# Side-chain substitutions in a minibinder against a GIY-YIG nuclease family protein

A phenylalanine on a strand of the target, a GIY-YIG nuclease family protein from Flavobacteriales, offered its ring to both helices of a 63-residue minibinder. All structures and binding outcomes here were computed, and none was measured.

Target sequence: MFVTYALYSQNFNKIYIGYTADLIDRFYSHNVQSTKGYTKNFRPWMIVYVEFHDLKSTALQREKQLKTSRGRAFVRKQIELLGLISVS

Starting binder sequence: QSIEEEIRRLRIRFIELERRYFKLRKSPGPSAEEEMKEIIKEIIEALAKLYEFYKKEAEEAAQ

Modelled complex:
Amino acid sequence: MFVTYALYSQNFNKIYIGYTADLIDRFYSHNVQSTKGYTKNFRPWMIVYVEFHDLKSTALQREKQLKTSRGRAFVRKQIELLGLISVS
Amino acid sequence: QSIEEEIRRLRIRFIELERRYFKLRKSPGPSAEEEMKEIIKEIIEALAKLYEFYKKEAEEAAQ
């Protein structure tokens, strides 16, 4: 079980795209536990896109697709849709 | 309420939501696409509860 996901940092207007076998653990790590790396510098992060895969290879392929300009535009669209649904 | 408690509840819910998602994808009915989108929405909404804890943590760290 693998998950391709996108994070959004609203304060810094940054997107991060990754994949994992454990989304809840990875989400915690990006926001709290990690002491190094890109995502530490732009906390807090919200989940804005999730996609499930049976295979690691499929999740990795999807991560690569989302990191392209077309993929990032798709992620931006998901961010817009969440903004229309966000709680006050 | 603690973040550990919320994570535990989320893990239980996540297992069920993931199972439902894959079941729909493997045997799609007429409404499968809409049901799968709703499952993803539920997941993102559930994760938003964790985000509120993380937002408070980040605000405290920035002082």

That residue was the target's Phe52, which met the binder's Phe14, Glu18, Tyr21 and Phe22 from the first helix and Ile40 and Ile43 from the second. Further along, the second helix lay against the target's Phe27, Tyr28 and Pro44. Each trial substituted binder residues in the reference, the best design up to that point, and was compared with it.

## Leucine 47 to tyrosine, leucine 50 to tyrosine, tyrosine 51 to methionine

Following these substitutions, predicted binding was greatly reduced, and the starting design remained the reference. Both leucines had packed against the target's Phe27, and Tyr51 against its Pro44, Trp45 and Met46. Two bulky rings may have crowded Phe27, but no reliable pose emerged to confirm this.

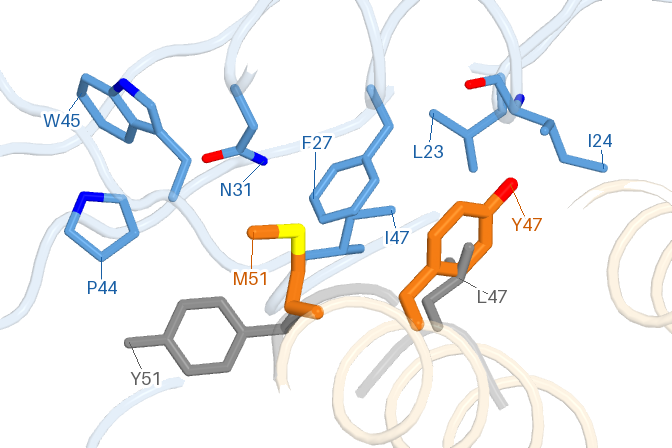
Leucine 47 to tyrosine and tyrosine 51 to methionine near the target's Phe27 and Trp45, with old side chains gray, new ones orange and target residues blue. In every panel, a dashed line is a polar contact in that particular model; the text counts only contacts that most of the models share.

## Arginine 11 to tyrosine, arginine 25 to tyrosine, tyrosine 51 to leucine

The model said this trial left binding about as strong, so the reference stood. The binder docked differently, giving up Arg11's salt bridge to the target's Asp22 and Arg25's hydrogen bond to the Phe52 backbone. Tyr11 reached the target's Leu82, Tyr25 its Asn31, Val32 and Pro44, and Leu51 its Tyr49. A similar outcome thus concealed a different interface.

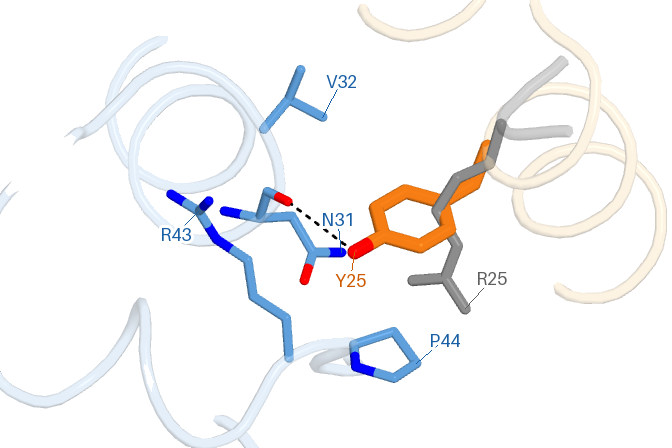
Arginine 25 to tyrosine by the target's Asn31, Val32 and Pro44, with the old binder overlaid on the new pose.

## Glutamate 18 to glutamine, tyrosine 54 to arginine

Given this pair, the binder was expected to bind worse, and neither was kept. Position 18 left the target's Phe52 for Met46. Position 54 exchanged the target's Phe27, Tyr28, Asn31 and Val32 for Leu81 alone. With the whole pose changed, neither substitution could be judged at its original site.

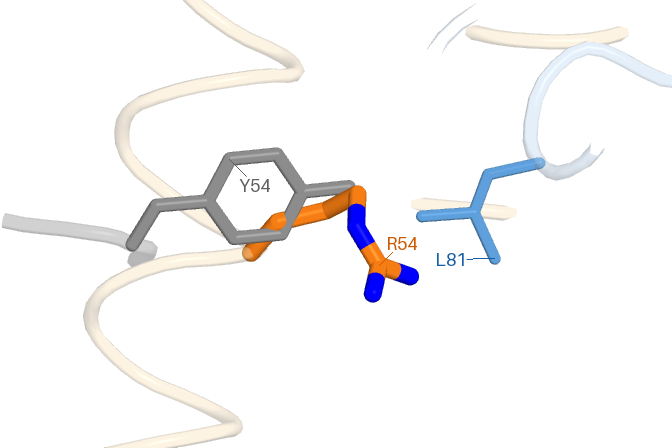
Tyrosine 54 to arginine by the target's Leu81, with the old binder overlaid on the new pose.

## Isoleucine 40 to leucine, isoleucine 43 to threonine, tyrosine 51 to glutamine

These substitutions sharply weakened predicted binding and were discarded. Positions 40 and 43 both lost the target's Phe52, while Gln51 hydrogen-bonded to the backbone of its Trp45. That bond apparently could not make up for stripping nonpolar cover from the ring.

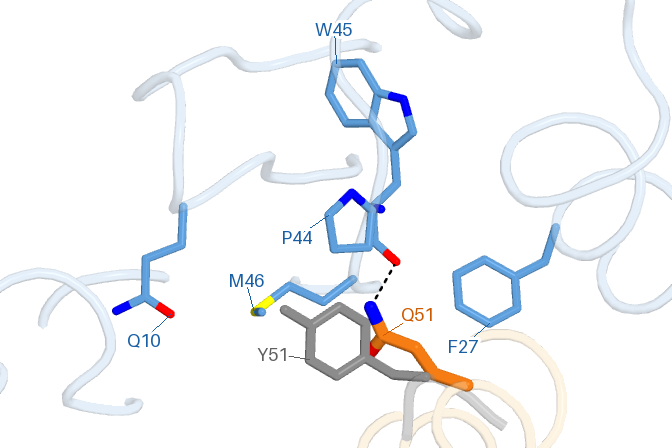
Tyrosine 51 to glutamine among the target's Phe27, Trp45 and Met46.

## Glutamate 18 to methionine, tyrosine 51 to histidine, tyrosine 54 to arginine

After this trial, computed binding was much lower, and the reference stayed. Three contacts were altered at once, at the target's Phe52, Trp45 and Tyr28. The variant had no dependable pose, so the cause remained unclear.

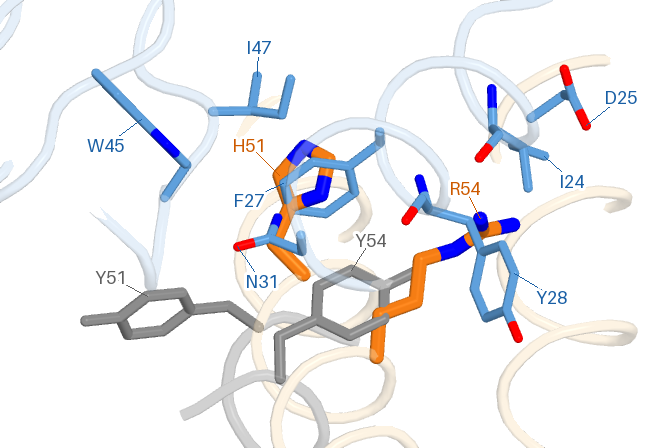
Tyrosine 54 to arginine and tyrosine 51 to histidine near the target's Phe27, Tyr28 and Trp45, overlaid on the earlier pose.

## Arginine 11 to lysine, glutamate 18 to alanine, isoleucine 40 to alanine

According to the model, these greatly weakened the interface, and they were dropped. The binder could not be placed with confidence. Glu18 and Ile40 had both touched the target's Phe52, and alanine's single methyl group probably covered too little of it.

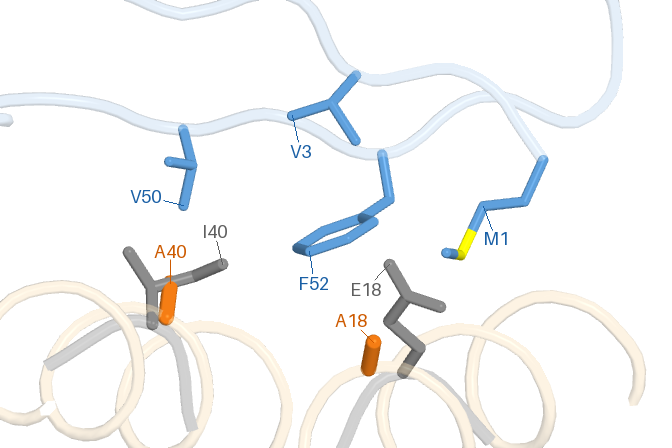
Glutamate 18 to alanine and isoleucine 40 to alanine around the target's Val50 and Phe52.

## Phenylalanine 14 to tyrosine, lysine 55 to leucine

With these two, the binder was predicted to bind far worse, so the reference held. Tyr14 kept the target's Ile24 but lost Leu23 and Phe52. Leu55 only grazed the target's Val32, where lysine had rested on Pro44. The binder's Arg11 also lost its salt bridge, so the disturbance reached beyond the substituted positions.

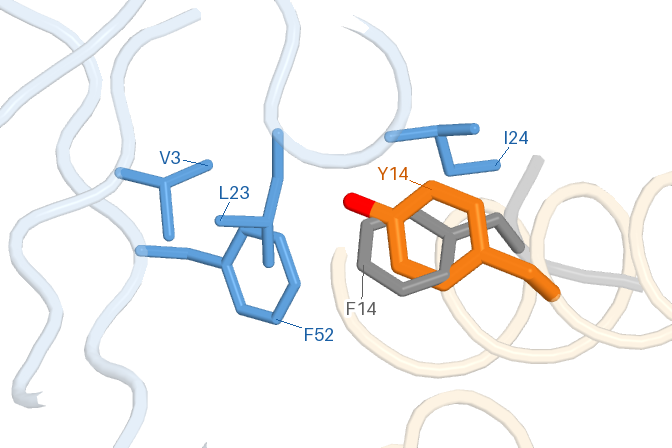
Phenylalanine 14 to tyrosine near the target's Leu23, Ile24 and Phe52.

## Arginine 11 to lysine, phenylalanine 14 to tyrosine, phenylalanine 22 to valine

This set weakened modelled binding and was not retained. Lys11 kept its charge but not the salt bridge to the target's Asp22. Tyr14 lost the target's Phe52, and the small Val22 reached only Met1, whereas phenylalanine had also covered Phe52, His53 and Asp54. Thinner packing around Phe52 may have contributed.

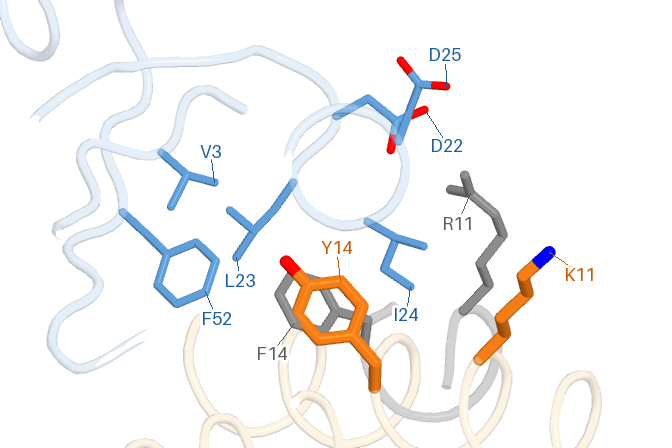
Phenylalanine 14 to tyrosine and arginine 11 to lysine near the target's Asp22, Ile24 and Phe52.

## Phenylalanine 14 to tyrosine, phenylalanine 22 to valine, tyrosine 54 to arginine

Following these substitutions, predicted binding was enhanced, and the variant became the reference. In a shifted pose, Arg54 formed a salt bridge with the target's Asp25, hydrogen-bonded to the Ile24 backbone and packed against Ile24 and Tyr28. Arginine suited this spot, offering a long stem for packing and a positive tip for the acid. Tyr14 touched the target's Ile24 and Phe52, and Val22 its Met1.

Each substitution had already appeared in a poorer variant, so the gain seemed to depend on the combination and its pose.

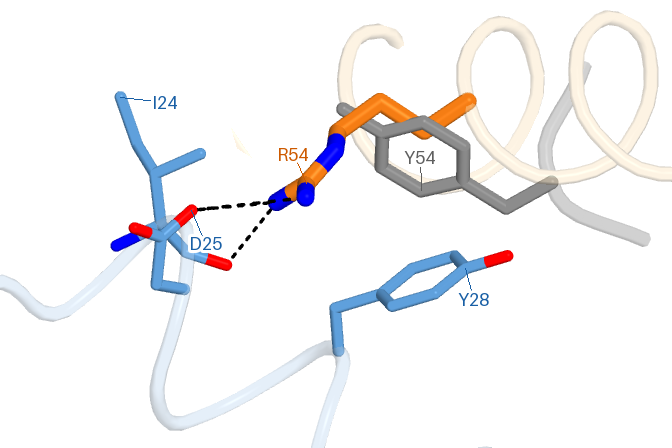
Tyrosine 54 to arginine by the target's Ile24, Asp25 and Tyr28, with the old binder overlaid on the new pose.

## Isoleucine 39 to valine, lysine 41 to arginine

The model said this pair left the interface essentially intact, and the reference was unchanged. Ile39 had no lasting target contact, and Lys41 merely brushed the target's Leu82. Neither replacement engaged the target, as might be expected of conservative changes outside the interface.

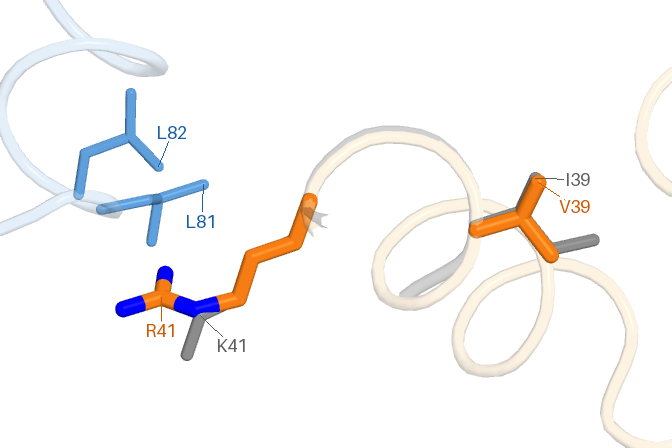
Lysine 41 to arginine and isoleucine 39 to valine, shown with the target's Leu81 and Leu82.

## Glutamate 18 to tyrosine, tyrosine 21 to lysine, isoleucine 43 to leucine

Given these three, the binder was expected to bind much worse, and all were rejected. Each original residue had packed against the target's Phe52. Reshaping that enclosure plausibly spoiled the fit, although no trustworthy pose was obtained.

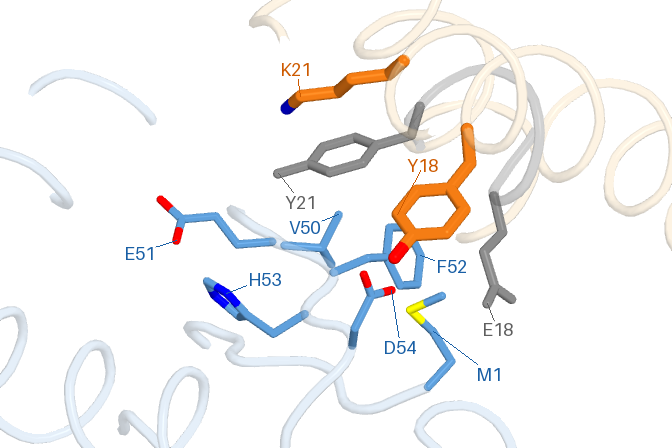
Glutamate 18 to tyrosine and tyrosine 21 to lysine near the target's Glu51 and Phe52, overlaid on the earlier pose.

## Valine 22 to tyrosine, isoleucine 43 to methionine, isoleucine 44 to phenylalanine

These substitutions severely weakened predicted binding and were set aside. Val22 had touched the target's Met1, Ile43 its Val50 and Phe52, and Ile44 its Ile47 and Val48. The pose became uncertain, perhaps because longer side chains fitted poorly against the strands. Nonpolar character alone did not appear sufficient.

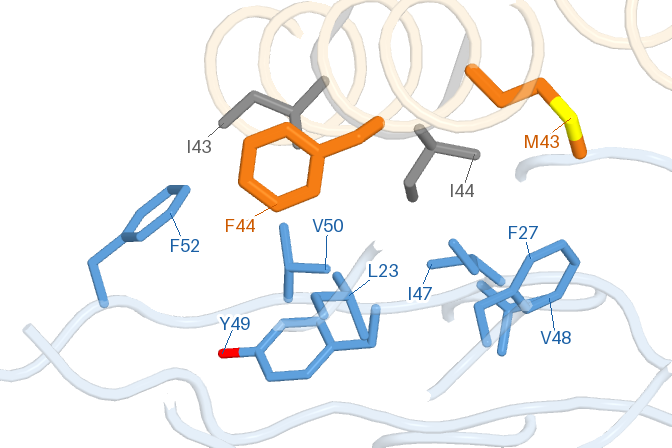
Isoleucine 44 to phenylalanine and isoleucine 43 to methionine by the target's Ile47, Val48, Val50 and Phe52.

## Arginine 11 to tyrosine, lysine 41 to histidine, arginine 54 to leucine

After this trial, computed binding fell steeply, and the reference stood. The pose shifted, and Tyr11 hydrogen-bonded to the target's Asp22 and the Asp25 backbone, while His41 made no steady contact. Leu54 moved to the target's Asn31 and Val32. Leucine could supply neither Arg54's salt bridge nor its hydrogen bond, a likely part of the loss.

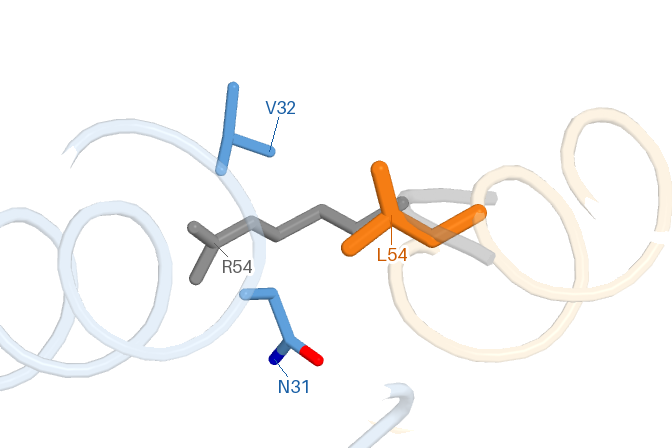
Arginine 54 to leucine by the target's Asn31 and Val32, with the old binder overlaid on the new pose.

## Tyrosine 14 to serine, tyrosine 21 to tryptophan, arginine 25 to phenylalanine

In the model, this set greatly weakened the interface, and it was discarded. All three positions left the target's Phe52, and Arg25's salt bridge to the target's Asp54 vanished. The binder docked differently, with both new rings on the target's Asn31 and Pro44 and Ser14 hardly in contact, apparently a poor exchange.

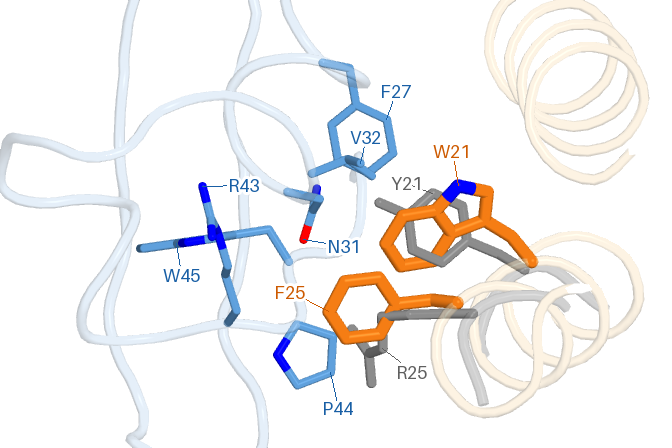
Tyrosine 21 to tryptophan and arginine 25 to phenylalanine near the target's Asn31 and Pro44, with the old binder overlaid on the new pose.

## Glutamate 18 to glutamine, leucine 50 to isoleucine

With this pair, the binder was predicted to bind better, and both entered the reference. Gln18 stayed on the target's Phe52 but left Met1, and Ile50 stayed on its Ile24. The binder's Leu47 gained contact with Ile24, and its Tyr51 a hydrogen bond to the target's Asn31. A neutral amide beside the ring and adjusted packing may have helped, though their effects were not separated.

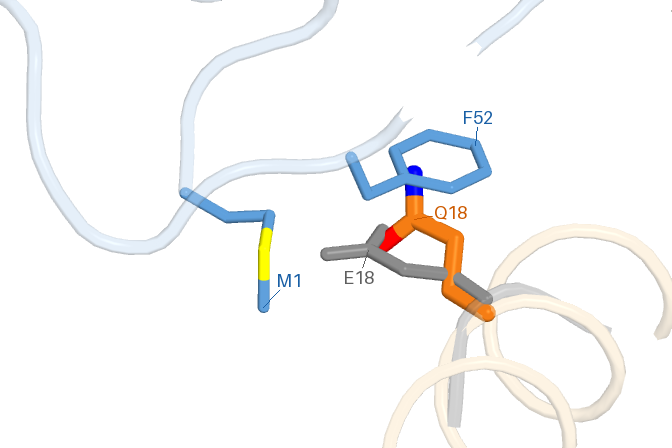
Glutamate 18 to glutamine beside the target's Met1 and Phe52.

## Arginine 11 to alanine, lysine 41 to arginine, leucine 47 to serine

These substitutions sharply weakened predicted binding, left no credible pose and were dropped. Arg41 had been tolerated earlier, which pointed to the other two. Arg11 had covered the target's Ile24, and Leu47 its Leu23, Ile24 and Ile47. Alanine and polar serine probably left that greasy patch bare.

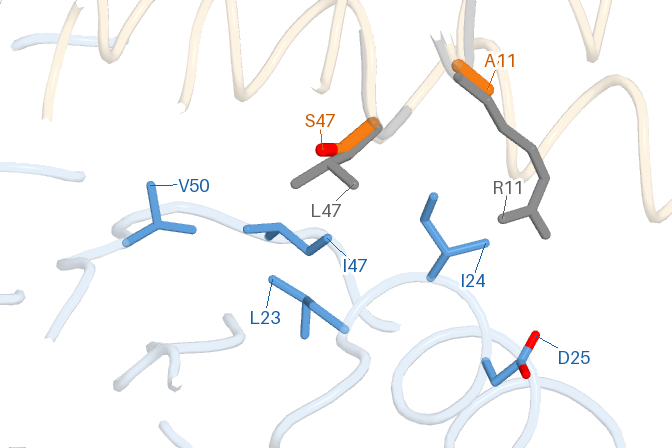
Leucine 47 to serine and arginine 11 to alanine near the target's Leu23, Ile24 and Ile47, overlaid on the earlier pose.

## Tyrosine 21 to isoleucine, valine 22 to leucine, arginine 25 to glutamate

Following these substitutions, modelled binding was much reduced, and the reference stayed. In a different pose, Ile21 scarcely reached the target's Phe27, Leu22 met its Pro44, and Glu25 hydrogen-bonded to its Asn31. The original site had lost a ring against the target's Phe52, and glutamate would presumably have been repelled by its Asp54.

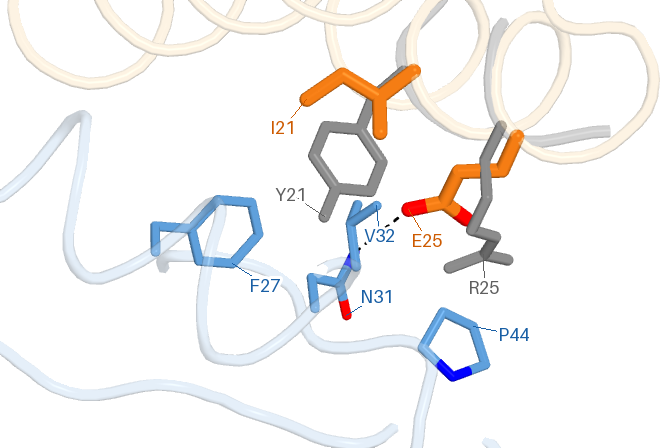
Arginine 25 to glutamate and tyrosine 21 to isoleucine near the target's Phe27 and Asn31, with the old binder overlaid on the new pose.

## Glutamate 6 to lysine, tyrosine 51 to histidine, phenylalanine 53 to tyrosine

The model said this trial strengthened the interface, and all three were carried forward. His51 retained tyrosine's packing on the target's Phe27, Tyr28 and Asn31 and its hydrogen bond to Asn31, but released Val32, which the binder's Lys55 took up. Histidine's small polar ring could both pack and bond here. Positions 6 and 53 had no steady target contact before or after, and the contacts did not clearly explain the gain.

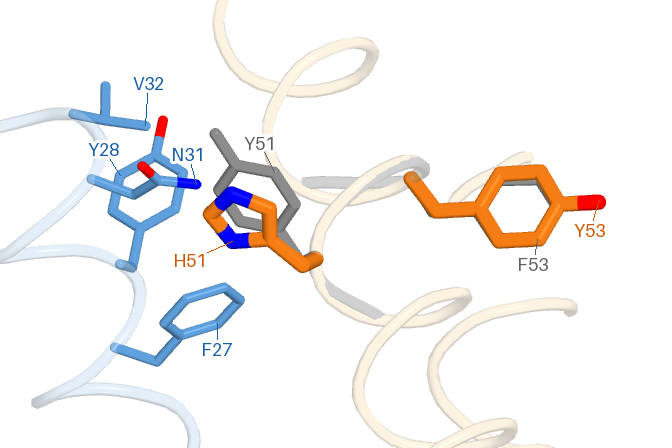
Tyrosine 51 to histidine and phenylalanine 53 to tyrosine, shown with the target's Phe27, Tyr28 and Asn31.

## Arginine 11 to tyrosine, isoleucine 44 to leucine, isoleucine 50 to valine

Given these substitutions, the binder was expected to bind far worse, and the reference was kept. Arg11 and Ile50 had shared the target's Ile24, while Ile44 lay on its Ile47 and Val48. Even modest changes of shape may have loosened this packing, but without a reliable pose none could be singled out.

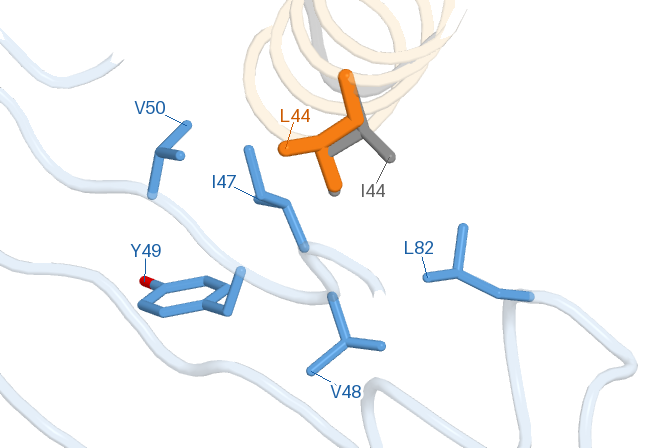
Isoleucine 44 to leucine by the target's Ile47 and Val48, overlaid on the earlier pose.

## What the predictions favored

The best design was the reference that gained Lys6, His51 and Tyr53, having already acquired Tyr14, Gln18, Val22, Ile50 and Arg54. It was predicted to bind far better than the start, with a confidently modelled interface.

Final binder sequence: QSIEEKIRRLRIRYIELQRRYVKLRKSPGPSAEEEMKEIIKEIIEALAKIHEYRKKEAEEAAQ

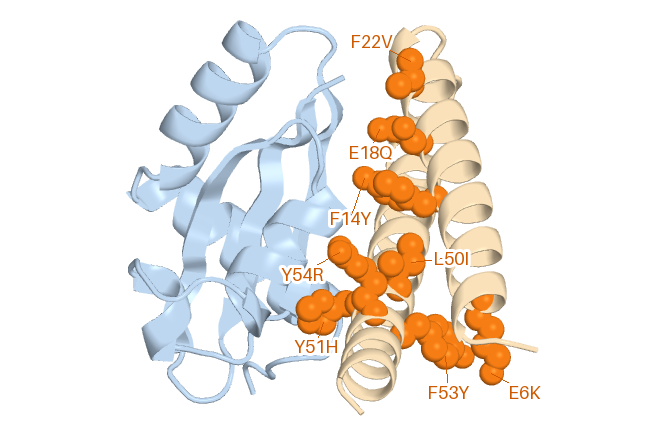
The final complex, with the target pale blue, the binder pale orange and side chains that differ from the start as orange spheres.

The predictions favored enclosing the target's Phe52 with aromatic residues at binder positions 14 and 21, glutamine at 18 and isoleucine at 43. They favored branched aliphatic residues at 44, 47 and 50 over the target's Ile24, Ile47 and Val48, with the stem of Arg11 also covering Ile24. Around this nonpolar center, the binder's Arg25 and Arg54 each paired with a target aspartate (Asp54 and Asp25, respectively) and bonded to backbone, while its His51 engaged the target's Asn31.

Since substitutions always came in groups, the warnings applied to combinations. The predictions disfavored sets that stripped packing from the target's Phe52 or Ile24, put an acid at binder position 25, or replaced Arg54 with leucine. Every trial that altered binder position 21, 43, 44 or 47 was predicted to bind far worse, even when the replacement was chemically similar.